Q: The target is a bacterial fructose-1,6-bisphosphatase/inositol-1-monophosphatase: MMPPVSAEQAQLIRTLLRQVGQQAKRMATQPFDVSAKGPEDFVTSVDRALDRQLSTQFRTWFPDDGLITEENAQSVQAFRQSHVRLWLIDPIDGTEDFMRGRPNYAVMVGLLQNNQPIAGWVYSPVRDQLYWGGPHWGLFQTTGPSPVQPLLAQPPPPPSSDFCPIMIGERDRKNYGTVLKRQIPAAQFQGLGSFGLKVMEVIQGRAGLYLYLNGRVKLWDTTGPLALARAAGLVCCDLEGKALQFTADQLNLETLAHQQAILVAWPHYFEALQQPIQAAVSAA

The first template is a 65-residue minibinder: MVQKVYDIYDKIKEKADDGHAELMKRAYDLQLKFLQFKNSKAGITEEEAQEFYDQLEEIYEELLA

Where do they meet?

A: The binder's helix 2 lies against target F32, V34, F42 and M99, while helix 1 faces the charged target residues E96 and R100. Every structure and outcome here is a computed prediction, with no binding measurements behind it.

Q: Do D10→N and L35→Y make this binder stickier?

A: No, it is predicted to be far less sticky. Position 10 loses its salt bridge to target R100, although the tyrosine keeps leucine's packing partners and hydrogen-bonds to target E96. Either mutation could be responsible.

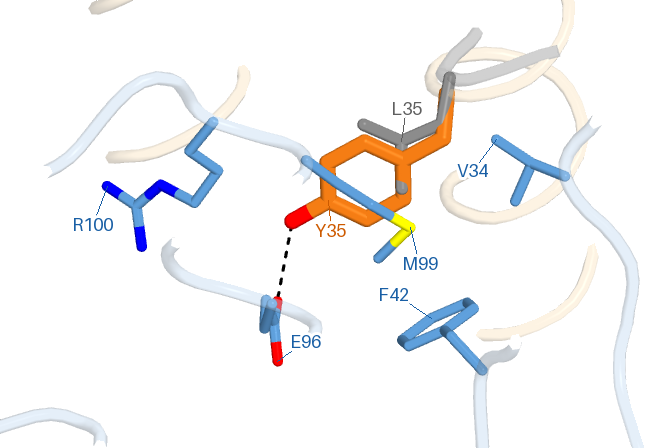
L35→Y, old side chain gray and new orange, with target V34, F42, E96, M99 and R100 in blue. Each close-up shows one of several predicted models, with close polar atoms joined by dashes; the discussion ignores those that don't recur across predictions.

Q: With K13→R and A16→M, should we expect improvement?

A: No, expect no meaningful change. Arginine preserves lysine's salt bridges to target E96 and E170, and loop position 16 still makes a backbone hydrogen bond to target K174.

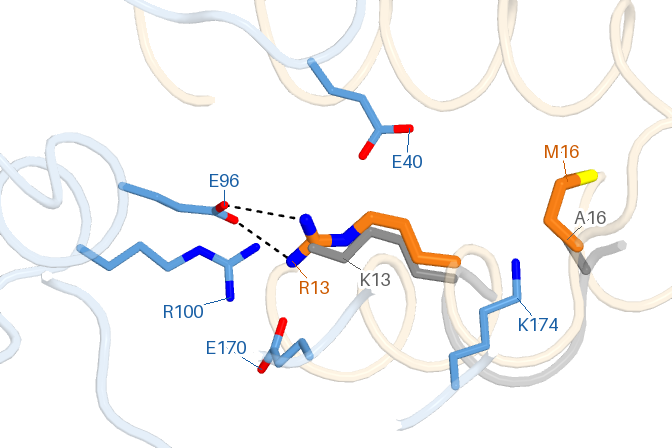
K13→R and A16→M, with target E96, E170 and K174.

Q: Do Y28→F and L35→F strengthen or weaken the complex?

A: They strengthen it in the model, and this variant becomes the template. Without its hydroxyl, position 28 gives up hydrogen bonds to the target backbone but still rests against target A36, P39, E40 and F42. The ring at 35 retains target V34, F42 and M99 and also reaches R100. Nonpolar packing may outweigh those lost bonds.

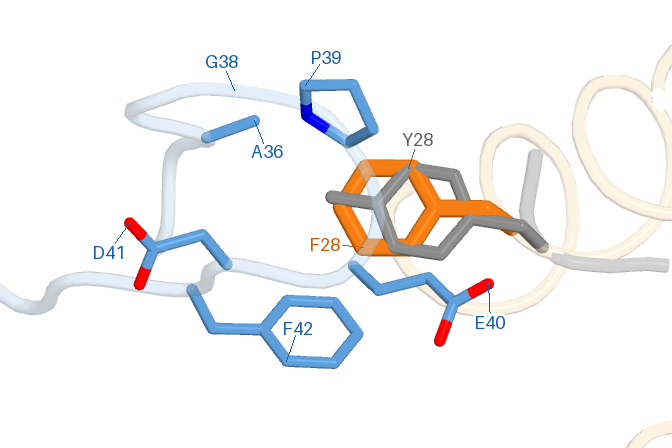
Y28→F, with target A36, P39, E40 and F42.

Q: Judge Y6→Q with K13→E: does binding drop?

A: Yes, predicted binding drops. Position 6 still touches target R100, but reversing the charge at 13 removes the salt bridges to target E96 and E170 and puts an acid near target E40, the likelier cause.

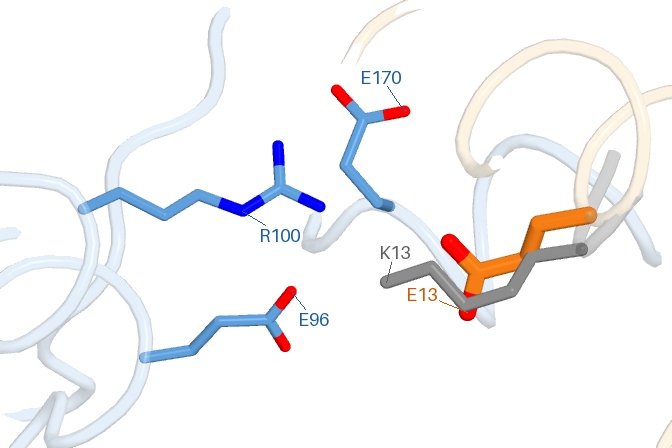
K13→E, with target E96, R100 and E170.

Q: The variant with Y6→D and M24→Y binds about as well as the template. True or false?

A: False; it is predicted to bind worse. Position 24 goes from grazing target E40 to hydrogen-bonding with it, and position 6 stays against target R100. These contacts leave the decline unexplained.

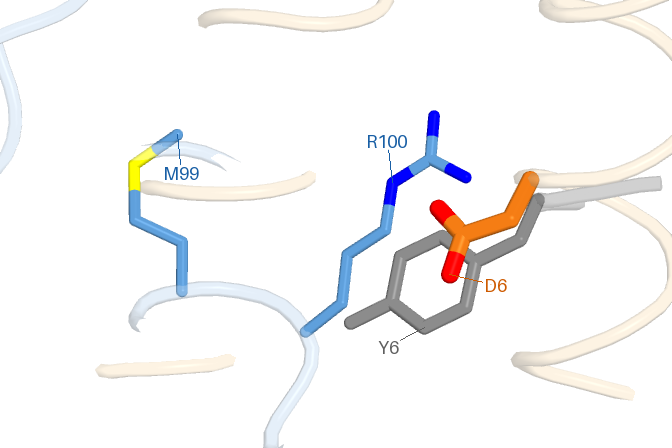
Y6→D, with target M99 and R100.

Q: What is the expected outcome of L32→N and F35→L?

A: Greatly diminished binding is expected. Both positions lose target V34, while 32 also loses target S35 and 35 loses target R100. Polar asparagine is probably a poor cover for this hydrophobic patch.

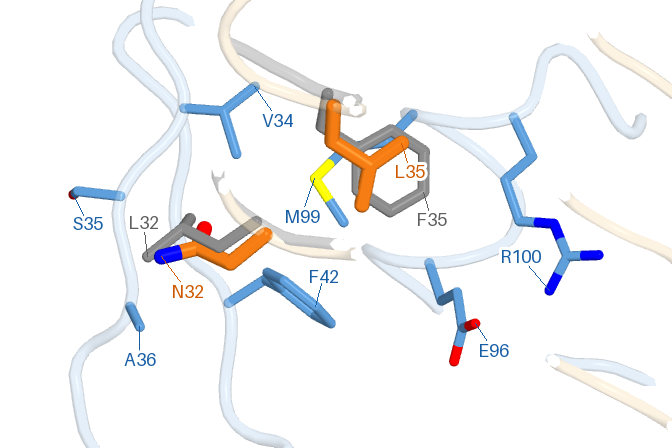
L32→N and F35→L, with target V34, S35, F42 and R100.

Q: Do D17→M and F35→K make the binder stickier?

A: No, much less sticky, by prediction. Loop position 17 has no lasting contact either way, which points toward 35. Lysine there pairs with target E96, but brings a positive charge beside target R100 and against nonpolar side chains, presumably at a greater cost.

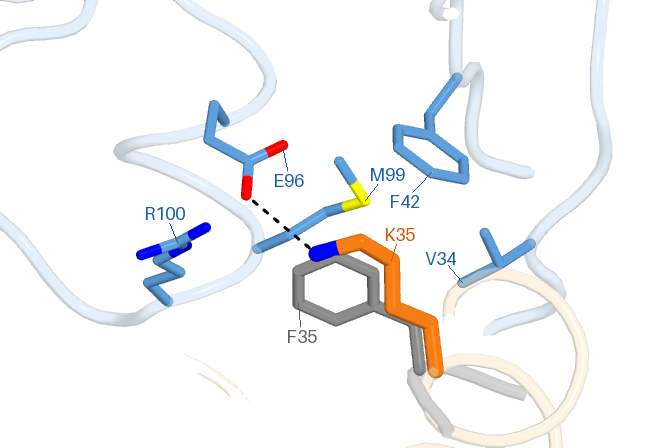
F35→K, with target V34, F42, E96, M99 and R100.

Q: If we introduce Q31→Y and N39→H, should the binder improve?

A: Yes, improvement is expected, and both mutations join the template. Where glutamine only brushes the target, binder Y31 lies against target F42 and hydrogen-bonds to E96 and R100. Binder H39 keeps its hold on target F32, adding packing with V34 and a hydrogen bond to the M99 backbone. Both rings combine packing with polar bonding, so either may help.

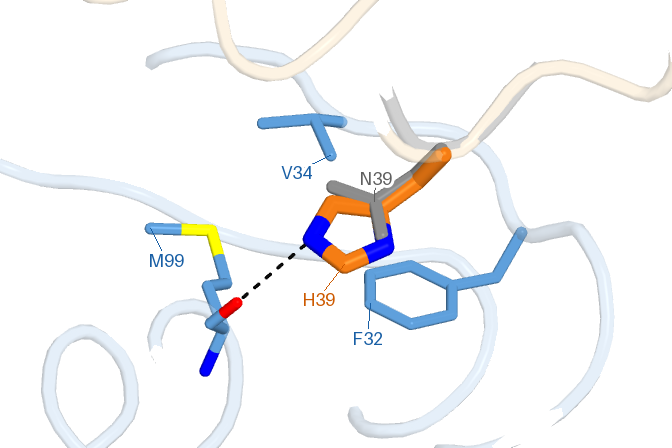
N39→H, with target F32, V34 and M99.

Q: Do D10→N and F28→N strengthen or weaken the complex?

A: They weaken the modelled complex sharply. Neutralizing position 10 again breaks the salt bridge to target R100, and binder Y31 loses its bond to that arginine too. The small asparagine at 28 no longer reaches target A36 or F42.

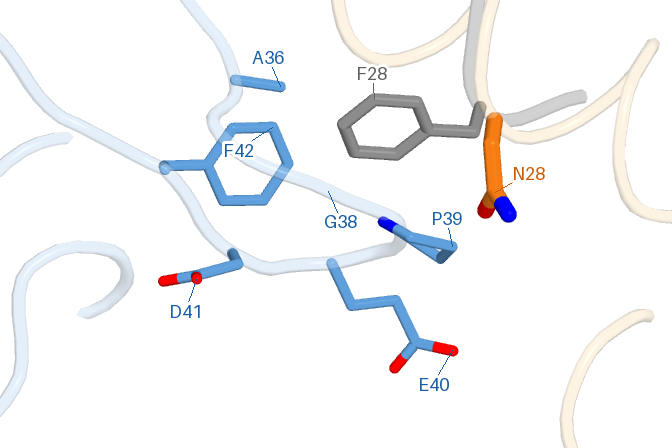
F28→N, with target A36, P39, E40 and F42.

Q: Judge Q36→L with K41→M: does binding drop?

A: Yes, computed binding drops. Leucine still touches target V34 but cannot make glutamine's hydrogen bond to its backbone, which may explain the loss. Loop position 41 meets target P31 with either side chain.

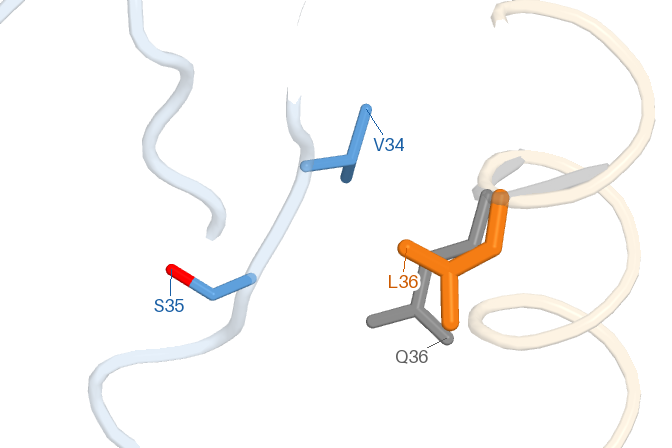
Q36→L, with target V34 and S35.

Q: A16→Q with H39→N leaves binding about equal to the template's. True or false?

A: False; predicted binding is worse. Position 16 keeps its backbone bond to target K174, though binder K13 loses its own. Asparagine at 39 retains target F32 and V34 but misses the backbone of target M99, suggesting that histidine's reach is useful.

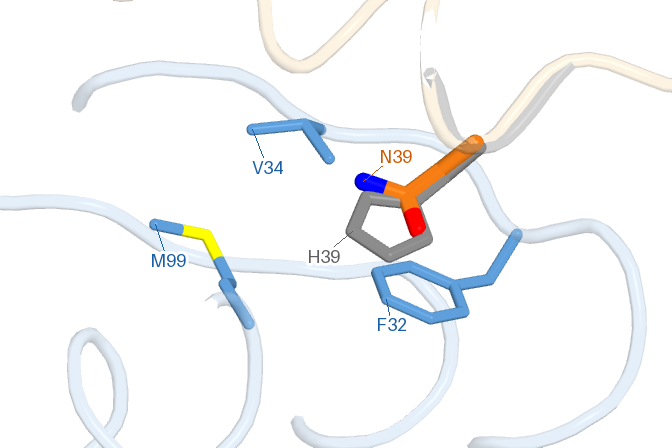
H39→N, with target F32, V34 and M99.

Q: What should we expect from E22→D and F35→L?

A: Expect roughly unchanged binding, so the template stays. Position 22 makes no stable contact before or after. Leucine at 35 gives up target R100 but covers V34, F42 and M99, so a ring seems dispensable there in this template.

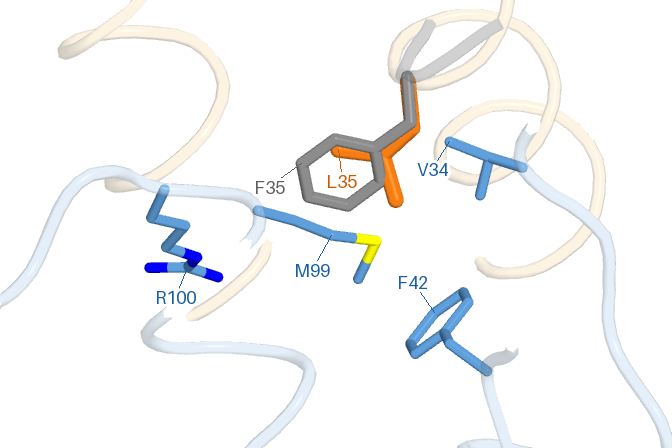
F35→L, with target V34, F42, M99 and R100.

Q: Do F28→R and H39→T make the binder stickier?

A: No, the prediction is less sticky. Arginine loses the ring's contacts with target A36 and F42. Threonine adds a bond to the backbone of target F32 but lets go of V34 and M99. Thinner hydrophobic coverage is a plausible cause.

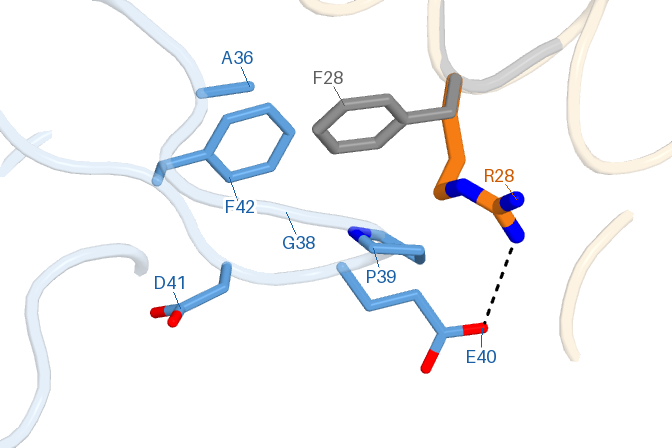
F28→R, with target A36, P39, E40 and F42.

Q: Should we expect improvement from Y31→K and F35→L?

A: No, expect a decline. Lysine trades tyrosine's hydrogen bonds for a salt bridge to target E96 and a like charge near target R100, while binder K13 loses its bridge to E96. Since F35→L is tolerated alongside E22→D, position 31 is the likelier cause.

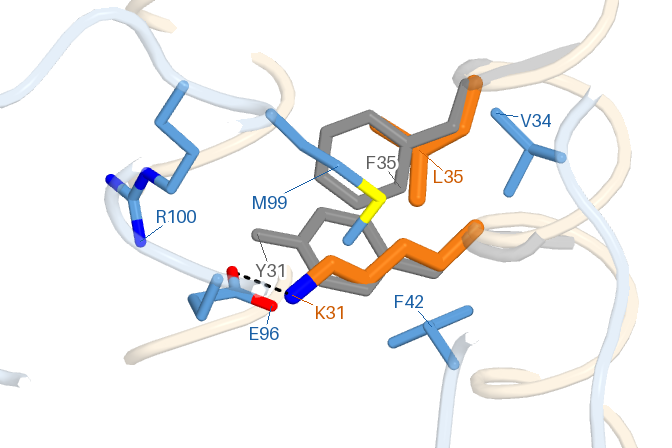
Y31→K and F35→L, with target F42, E96 and R100.

Q: Do Q36→N and S40→V strengthen or weaken the complex?

A: They weaken it greatly in the prediction. Asparagine preserves glutamine's contacts with target V34, loop position 40 only skims the target either way, and binder A42 replaces K41 against target P31. Such small shifts do not explain so large a loss.

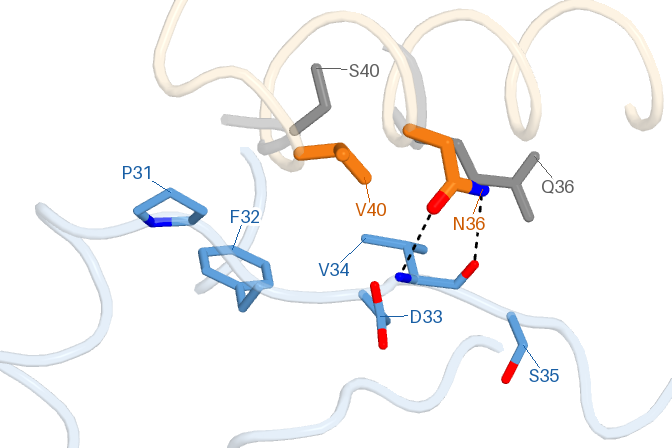
Q36→N and S40→V, with target P31, F32, D33 and V34.

Q: Judge F28→I with S40→M: does binding drop?

A: Yes, modelled binding drops. Of the ring's partners, isoleucine keeps only target E40, so being nonpolar may not suffice at 28. Position 40 remains peripheral, and binder K41 comes away from target P31.

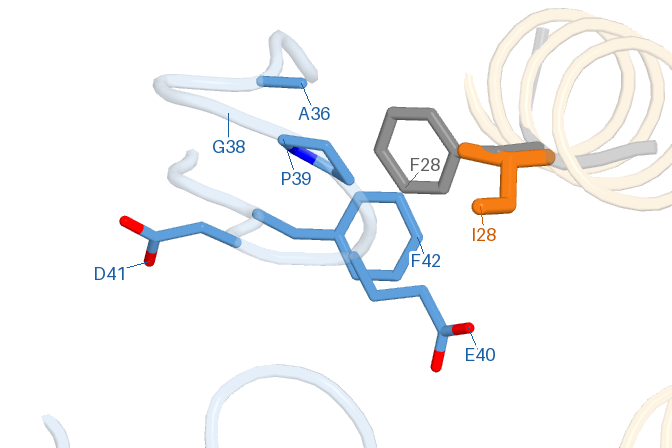
F28→I, with target A36, P39, E40 and F42.

Q: The variant with D10→W and Q36→G binds about as well as the template. True or false?

A: False; it is predicted to bind far worse. Tryptophan hydrogen-bonds to target E96 but forfeits the salt bridge to target R100, and glycine has no side chain to hold target V34. Both losses may contribute.

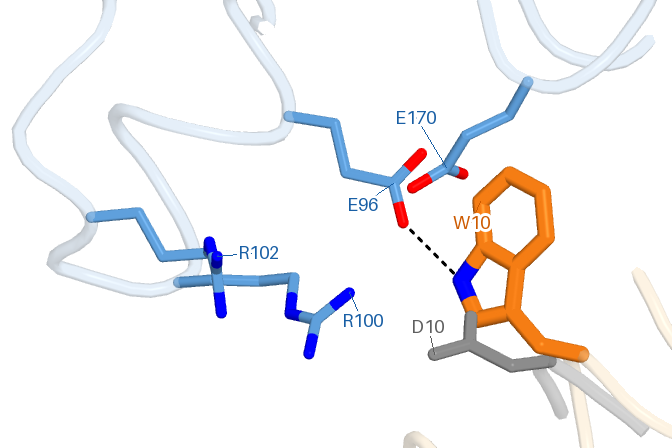
D10→W, with target E96, R100 and E170.

Q: Which design comes out best?

A: The template carrying Y28→F, Q31→Y, L35→F and N39→H. Its interface is modelled with confidence, and it is predicted to bind far better than the starting design: MVQKVYDIYDKIKEKADDGHAELMKRAFDLYLKFFQFKHSKAGITEEEAQEFYDQLEEIYEELLA

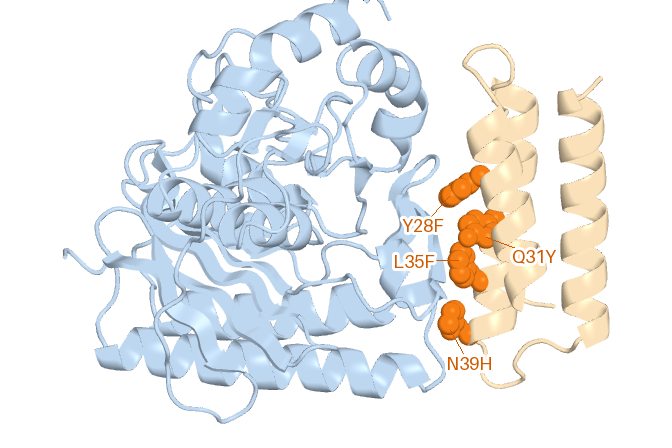
The final complex, target pale blue and binder pale orange, with the mutated side chains as orange spheres.

Q: What does this target want from a binder?

A: The predictions favor a helix that covers target V34, F42 and M99, with an aromatic ring at binder position 28, leucine at 32, and phenylalanine or leucine at 35. Around that patch they favor side chains that both pack and hydrogen-bond: binder Y31 bonding to target E96 and R100, and binder Q36 and H39 to the target backbone. On helix 1, they favor an acid at 10 for target R100, and lysine or arginine at 13 for target E96.

They disfavor lysine at 31 or 35, an acid at 13, asparagine at 28 or 32, and replacing binder D10 or Q36. Because the mutations come in pairs, each single-position preference remains an inference.